# Mutating a minibinder against an SCP2 sterol-binding domain

The target was the SCP2 sterol-binding domain-containing protein from an Acidimicrobiia bacterium.

Target sequence: MPEVAGVAARFLSAEWAERVTEAVRGHPGFGAAVEDIEFSVQFEIDQVPDGAAGRYYLDVADDDASLAIGTLGQADLTVRTDYATAAAISQGTLKIQSAFFGGKLAISGNVAKLLLNQRALDHLADAVSGLEVEY

Starting binder sequence: MEREERREELERIKAIILVTAYKAGIELISELRKKVDISEETVEYLADILYDAIQKLKKILKEIIEEILEQ

Predicted starting complex, target first:
């Protein structure tokens, strides 16, 4: 059942993941940034509240991108953090660089691939900035 | 063809430099916290400075790579 105008998706829910996927697919800047690029990021979020998924992944391949609940299995890199940090970044109250240099993100795997695709991450953040999210 | 292979190697070197710079920034703040009680606001300020510096480095490295490849 659709909600009233300004419908909010619960952070880290399947609906949220679907809306993020729609937003990035519709974002010209993101699309251009990931053209002919393949990379994947597994997110592992600790201390998630009831009703939120603790694992989701971004998969970029075949000139397409999607965010899905679950575990990809062989992601290029893994980002581990807690719910408070993830929510603050999503709300815009904590800058990603602040979380990163402040030691709030544990990153393993092909970190170079992440940093080489910084423009894609910037466009991802822009693409999802307009989503109404319930925390 | 040789230019394409040279570009790929230079991009790889750029990635290594940038990863190294990011890791050094994490370690800098980590070591500082061990020696001085700094606020979260100070951490955020330092993080912005580090991020901006690394973005400038990234731009310079891009320009250097293009200059090398133009020779």

All structures and binding outcomes here were computed, not measured.

## The helix faces around target F101

Candidate 1 made the binder mutations A15E, A47G and Y51N in the starting design, the initial reference. Predicted affinity afterwards stood far below that of the reference. On binder helix 1, A15 had rested against target L116; on helix 2, A47 had met target S98 and F101, and Y51 target Q97. The candidate could not be placed reliably. A charge beside leucine, a helix-loosening glycine and a lost aromatic ring were all plausible causes.

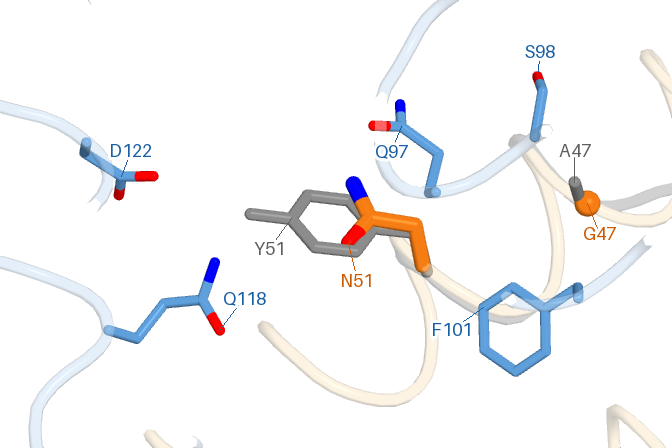
A47G and Y51N overlaid on the earlier pose, with old side chains gray, new ones orange, and target Q97, S98, F101, Q118 and D122 blue. These views use one predicted model apiece and draw its polar contacts as dashes; a bond that most other predictions lack is treated as absent in the text.

Candidate 2 paired E40D with A47S on helix 2. Following these mutations, the binder was expected to hold the target about as tightly as the reference, which was kept. The shorter D40 lost the salt bridge to target K104, while S47 retained alanine's contacts with target S98 and F101 and added Q97. A loss and a gain may have cancelled.

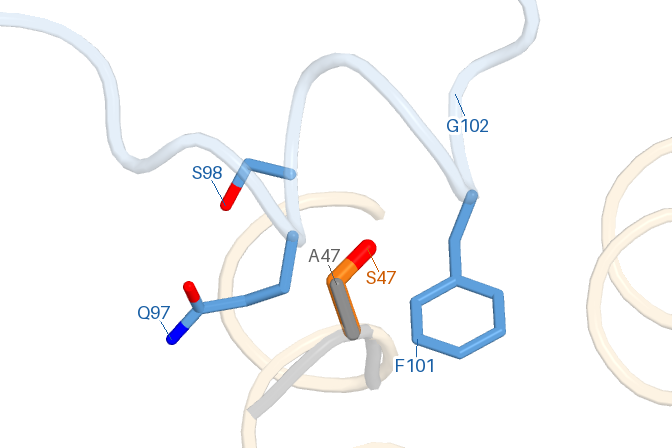
A47S beside target Q97, S98, F101 and G102.

Candidate 3 carried Y22D, I26V and I29V on helix 1. Its modelled affinity stayed roughly level with the reference, and it was not adopted. Binder Y22 had lain against target F100, F101 and L115, whereas D22 reached only F100. The valines preserved the isoleucines' contacts, V26 with target F100 and F101 and V29 with F101, which may explain why smaller side chains were tolerated.

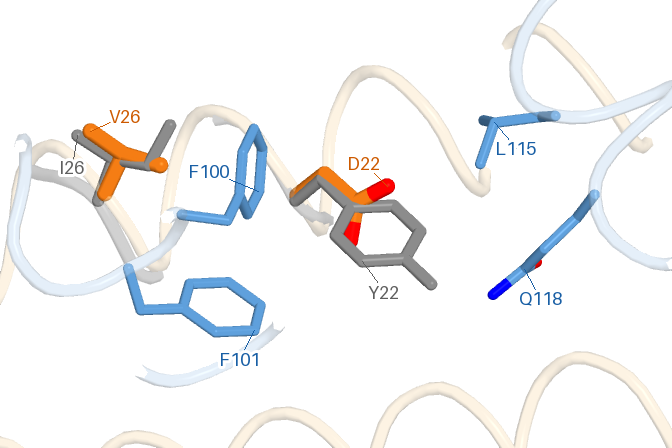
Y22D and I26V with target F100, F101, L115 and Q118.

Candidate 4 combined Y22F, E44L and I54L. Predicted affinity was greatly diminished versus the reference, and no dependable binding pose emerged. The mutations removed the hydroxyl from binder Y22, put a hydrophobe where E44 had grazed target L94 and S98, and altered the branching of I54 against target F101. Their effects could not be separated, and the old contacts did not explain so large a drop.

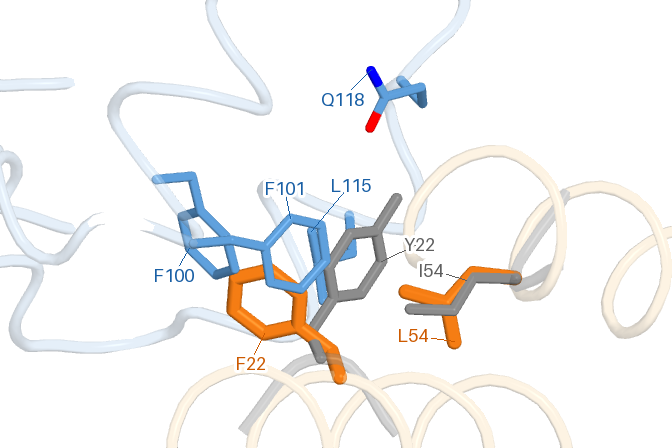
Y22F and I54L overlaid on the earlier pose, near target F100, F101, L115 and Q118.

Candidate 5 carried only R3K, near the start of helix 1. Computed affinity after this mutation stood about level with that of the reference. Neither positively charged side chain made a lasting target contact. Binder Y51 picked up a contact with target Q118 without evident benefit, and R3 stayed.

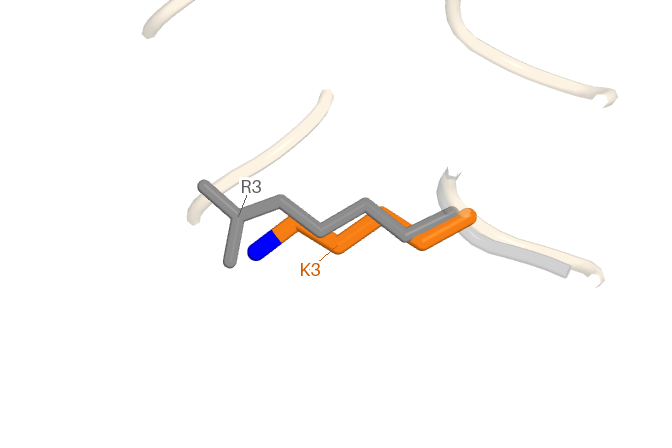
R3K with the old binder overlaid on the new pose and no target residue near enough to draw.

## Helix 2 and the borders of the interface

Candidate 6 made A47S alone. Following this mutation, the binder was predicted to bind more tightly, and it became the reference. Like alanine, S47 sat against target S98 and F101, but it also reached Q97. Serine adds a polar group with little bulk, which probably suited a spot between polar side chains and an aromatic ring. Comparison with candidate 2 suggested that E40D had offset this benefit.

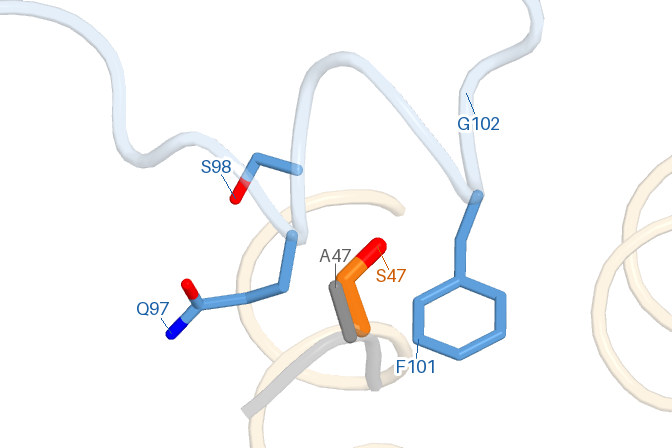
A47S among target Q97, S98, F101 and G102.

Candidate 7 introduced E40R, E44W and I54Q on helix 2. Its predicted affinity sank far below the reference, with no reliable placement on the target. In the reference, binder E40 only brushed target K104, E44 skimmed target L94 and S98, and I54 leaned on target F101. Arginine might have repelled the lysine, tryptophan might have crowded the border, and glutamine might have weakened the hydrophobic packing.

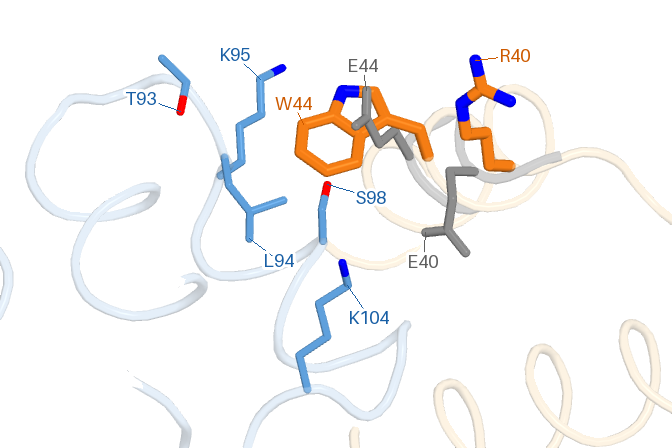
E44W and E40R overlaid on the earlier pose, with target T93, L94, K95, S98 and K104.

Candidate 8 comprised E11L, R33Q and D48A. Computed affinity was sharply diminished versus the reference, and the pose was uncertain. Binder E11 and R33 had made only glancing contact with target L116 and G102, respectively. Binder D48, however, had formed a salt bridge with target K95 and a hydrogen bond to Q97. Alanine's side chain can do neither, making D48A the likeliest cause, although it was never tested alone.

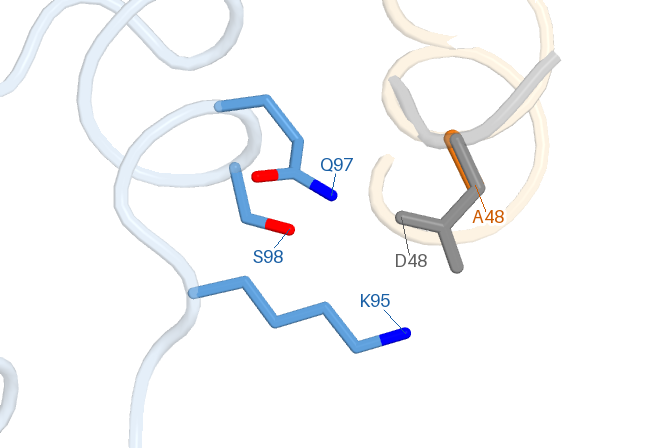
D48A overlaid on the earlier pose, facing target K95, Q97 and S98.

Candidate 9 made the single mutation E44D. Modelled affinity afterwards stood far below that of the reference, and no trustworthy complex was obtained. Aspartate kept the charge while shortening the side chain by one carbon. Binder E44 had only lightly touched target L94 and S98, so its contacts did not explain the result.

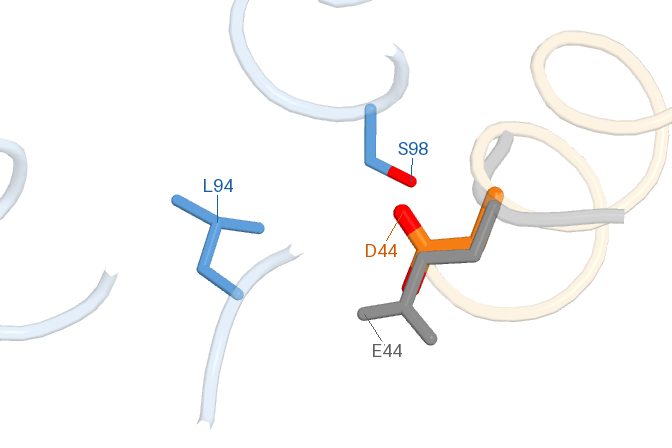
E44D overlaid on the earlier pose, next to target L94 and S98.

## Around the target's F100 to G103 stretch

Candidate 10 brought together Y22F, R33N and E44S. Following these mutations, the binder was expected to bind far less tightly, and its position was unresolved. Of the replaced residues, Y22 had been the most engaged, against target F100, F101 and L115, while R33 and E44 were peripheral. Both candidates containing Y22F fared badly, but both also changed binder position 44, so the tyrosine hydroxyl was not shown to be essential.

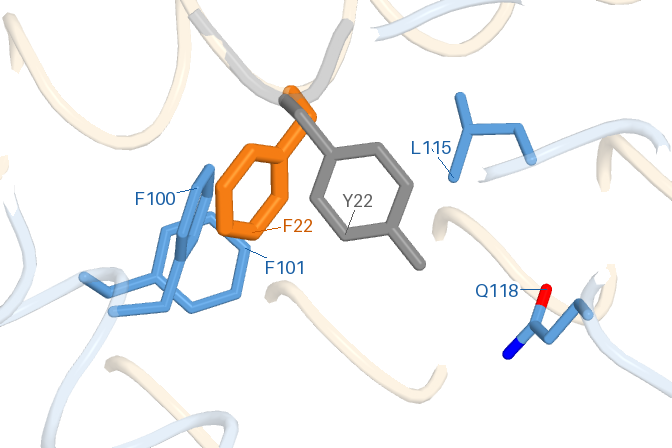
Y22F overlaid on the earlier pose, with target F100, F101, L115 and Q118.

Candidate 11 carried I26R and R33Q on helix 1. Its predicted affinity rose above the reference, and both mutations were carried forward. Binder R26 kept isoleucine's contacts with target F100 and F101, extended to G103, and hydrogen-bonded to the F101 backbone. Binder Q33 hydrogen-bonded to the backbone of target G102, which R33 had merely grazed.

Arginine's long stem can lie along aromatic rings while its tip donates a hydrogen bond, and backbone carbonyls are often free at the end of a helix, where these target residues sat. The new bonds apparently outweighed the loss of the one from binder D48 to target Q97, though neither mutation could be credited alone.

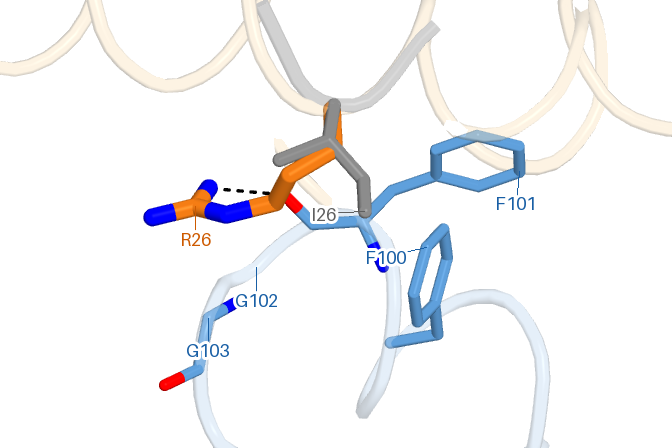
I26R against target F100, F101, G102 and G103.

Candidate 12 introduced G25I, S47N and L50W. Predicted affinity was heavily diminished versus the new reference, with no credible pose. All three binder positions bordered target F101: G25 had touched it faintly, L50 had pressed against it, and S47 had contacted both it and target S98. Every replacement was larger, so crowding around the ring was a reasonable inference.

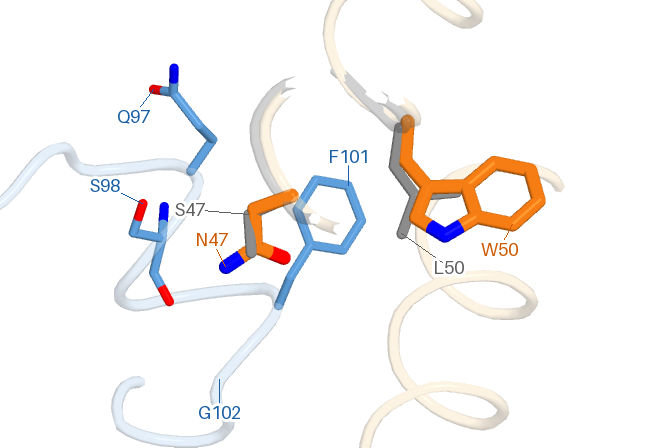
S47N and L50W overlaid on the earlier pose, near target Q97, S98, F101 and G102.

Candidate 13 combined R12L, Q33L and L50P. Computed affinity after these mutations stood far below that of the reference, and the binder could not be positioned with confidence. Its R12 had had no stable target partner. Leucine could not reproduce the hydrogen bond from Q33 to target G102, and proline probably distorted helix 2 just where L50 had met target F101.

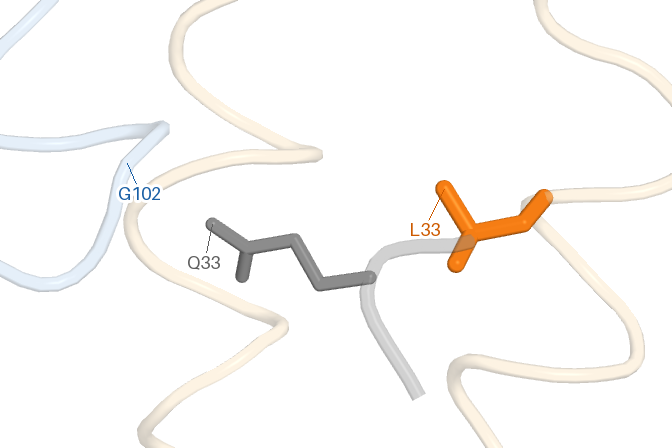
Q33L overlaid on the earlier pose, beside target G102.

Candidate 14 paired A15V with R26M. Following these mutations, the binder was predicted to hold the target much less tightly, and no convincing pose was found. Binder A15 had fitted against target A112 and L116, where a branched valine may have been too bulky. Methionine could mimic the stem of R26 but could not donate its hydrogen bond to target F101. Either change might have been responsible.

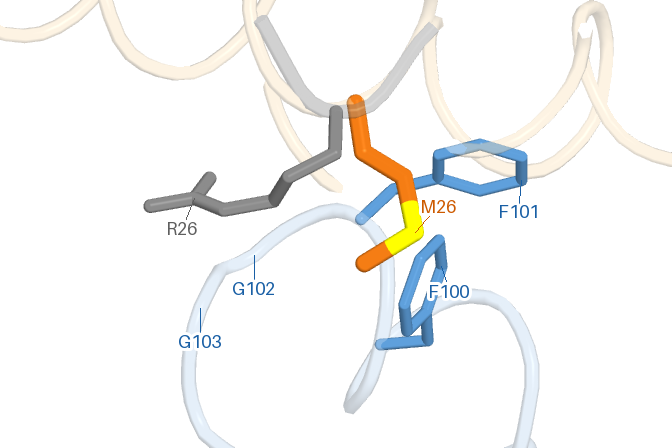
R26M overlaid on the earlier pose, with target F100, F101, G102 and G103.

Candidate 15 carried I16L, R26E and E40G. Its modelled affinity sank below the reference. Binder E26 contacted only target F100, and the hydrogen bonds from positions 26 and 33 to the target backbone disappeared, consistent with a carboxylate being a poor partner for carbonyls. G40 also lost the salt bridge that E40 made with target K104 in this reference.

Gains elsewhere did not compensate. Binder L16 brushed target A112, whereas I16 had made no lasting contact, and both S47 and D48 regained their interactions with target Q97.

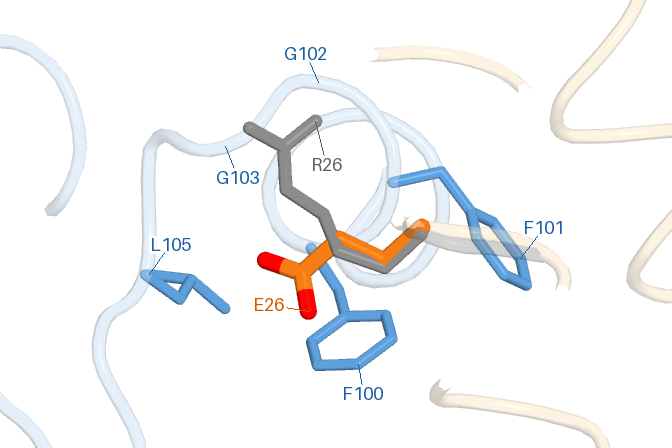
R26E near target F100, F101, G102, G103 and L105.

## The flanks at target S98 and A112

Candidate 16 combined I29V and V36F on helix 1 with E44D on helix 2. Predicted affinity improved over the reference, and this candidate took its place. Binder D44 hydrogen-bonded to target S98, which E44 had only skimmed. V29 kept the contact with target F101, and position 36 had no persistent target contact before or after. Elsewhere, binder S47 regained target Q97 and V19 lost target L115.

The new hydrogen bond may have helped, but E44D alone had fared very badly in candidate 9. Its effect therefore seemed to depend on the accompanying mutations or on the R26 and Q33 adopted in between.

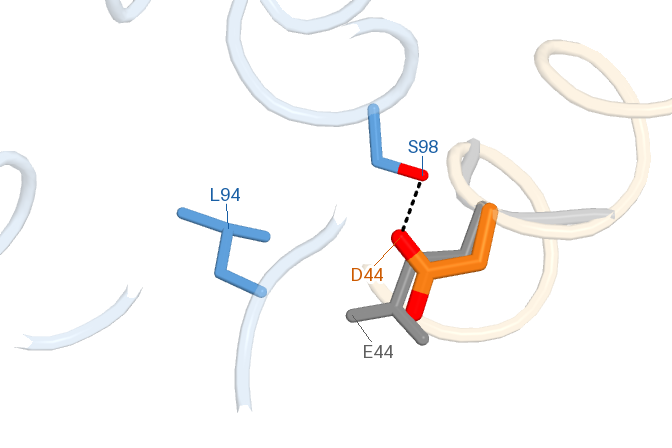
E44D with target L94 and S98.

Candidate 17 introduced V19I, S47M and L50I. Its predicted affinity fell far below the reference, leaving no reliable pose. Binder V19 had nestled against target V111 and A112, S47 against target Q97, S98 and F101, and L50 against target F101. Extra bulk at 19 or 47, or altered branching at 50, may have spoiled a close fit.

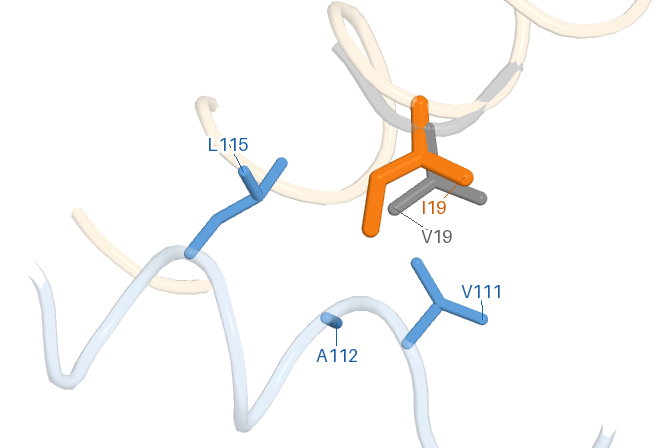
V19I overlaid on the earlier pose, facing target V111, A112 and L115.

## The whole interface

The best design was candidate 16, carrying I26R, I29V, R33Q, V36F, E44D and A47S. Its predicted affinity was far above that of the starting design, and its interface was modelled with confidence.

Final binder sequence: MEREERREELERIKAIILVTAYKAGRELVSELQKKFDISEETVDYLSDILYDAIQKLKKILKEIIEEILEQ

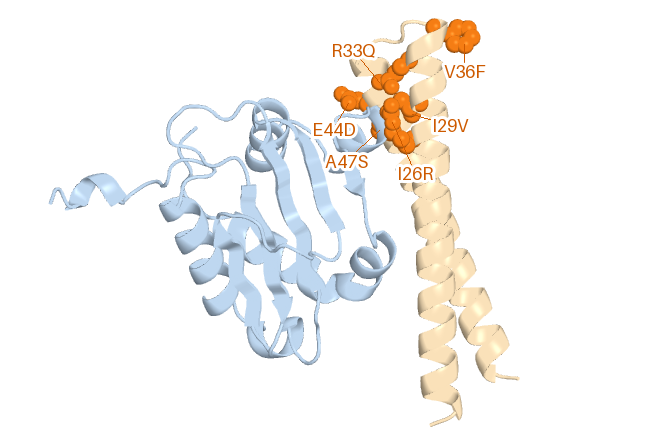
The final complex, with the target pale blue, the binder pale orange and side chains that differ from the start as orange spheres.

The predictions favored a binder that gathered around target F100 and F101, using Y22, the stem of R26, V29 and L50, although position 22 tolerated aspartate in one combination. Compact nonpolar A15 and V19 covered the neighboring target patch of V111, A112 and L116. Serine was preferred at binder position 47, the only gain traced to a single mutation.

Around this core, the predictions favored hydrogen-bond donors, R26 and Q33, facing the backbone of target F101 and G102, and acidic E40 and D48 opposite target K104 and K95. Binder D44 suited target S98 only in the final combination.

The changes to avoid, judged mostly from combined mutations, were added bulk at binder positions 15, 19, 25 and 50, anything larger than serine at 47, proline within helix 2, and removal of the donors or of the acids facing the target's lysines.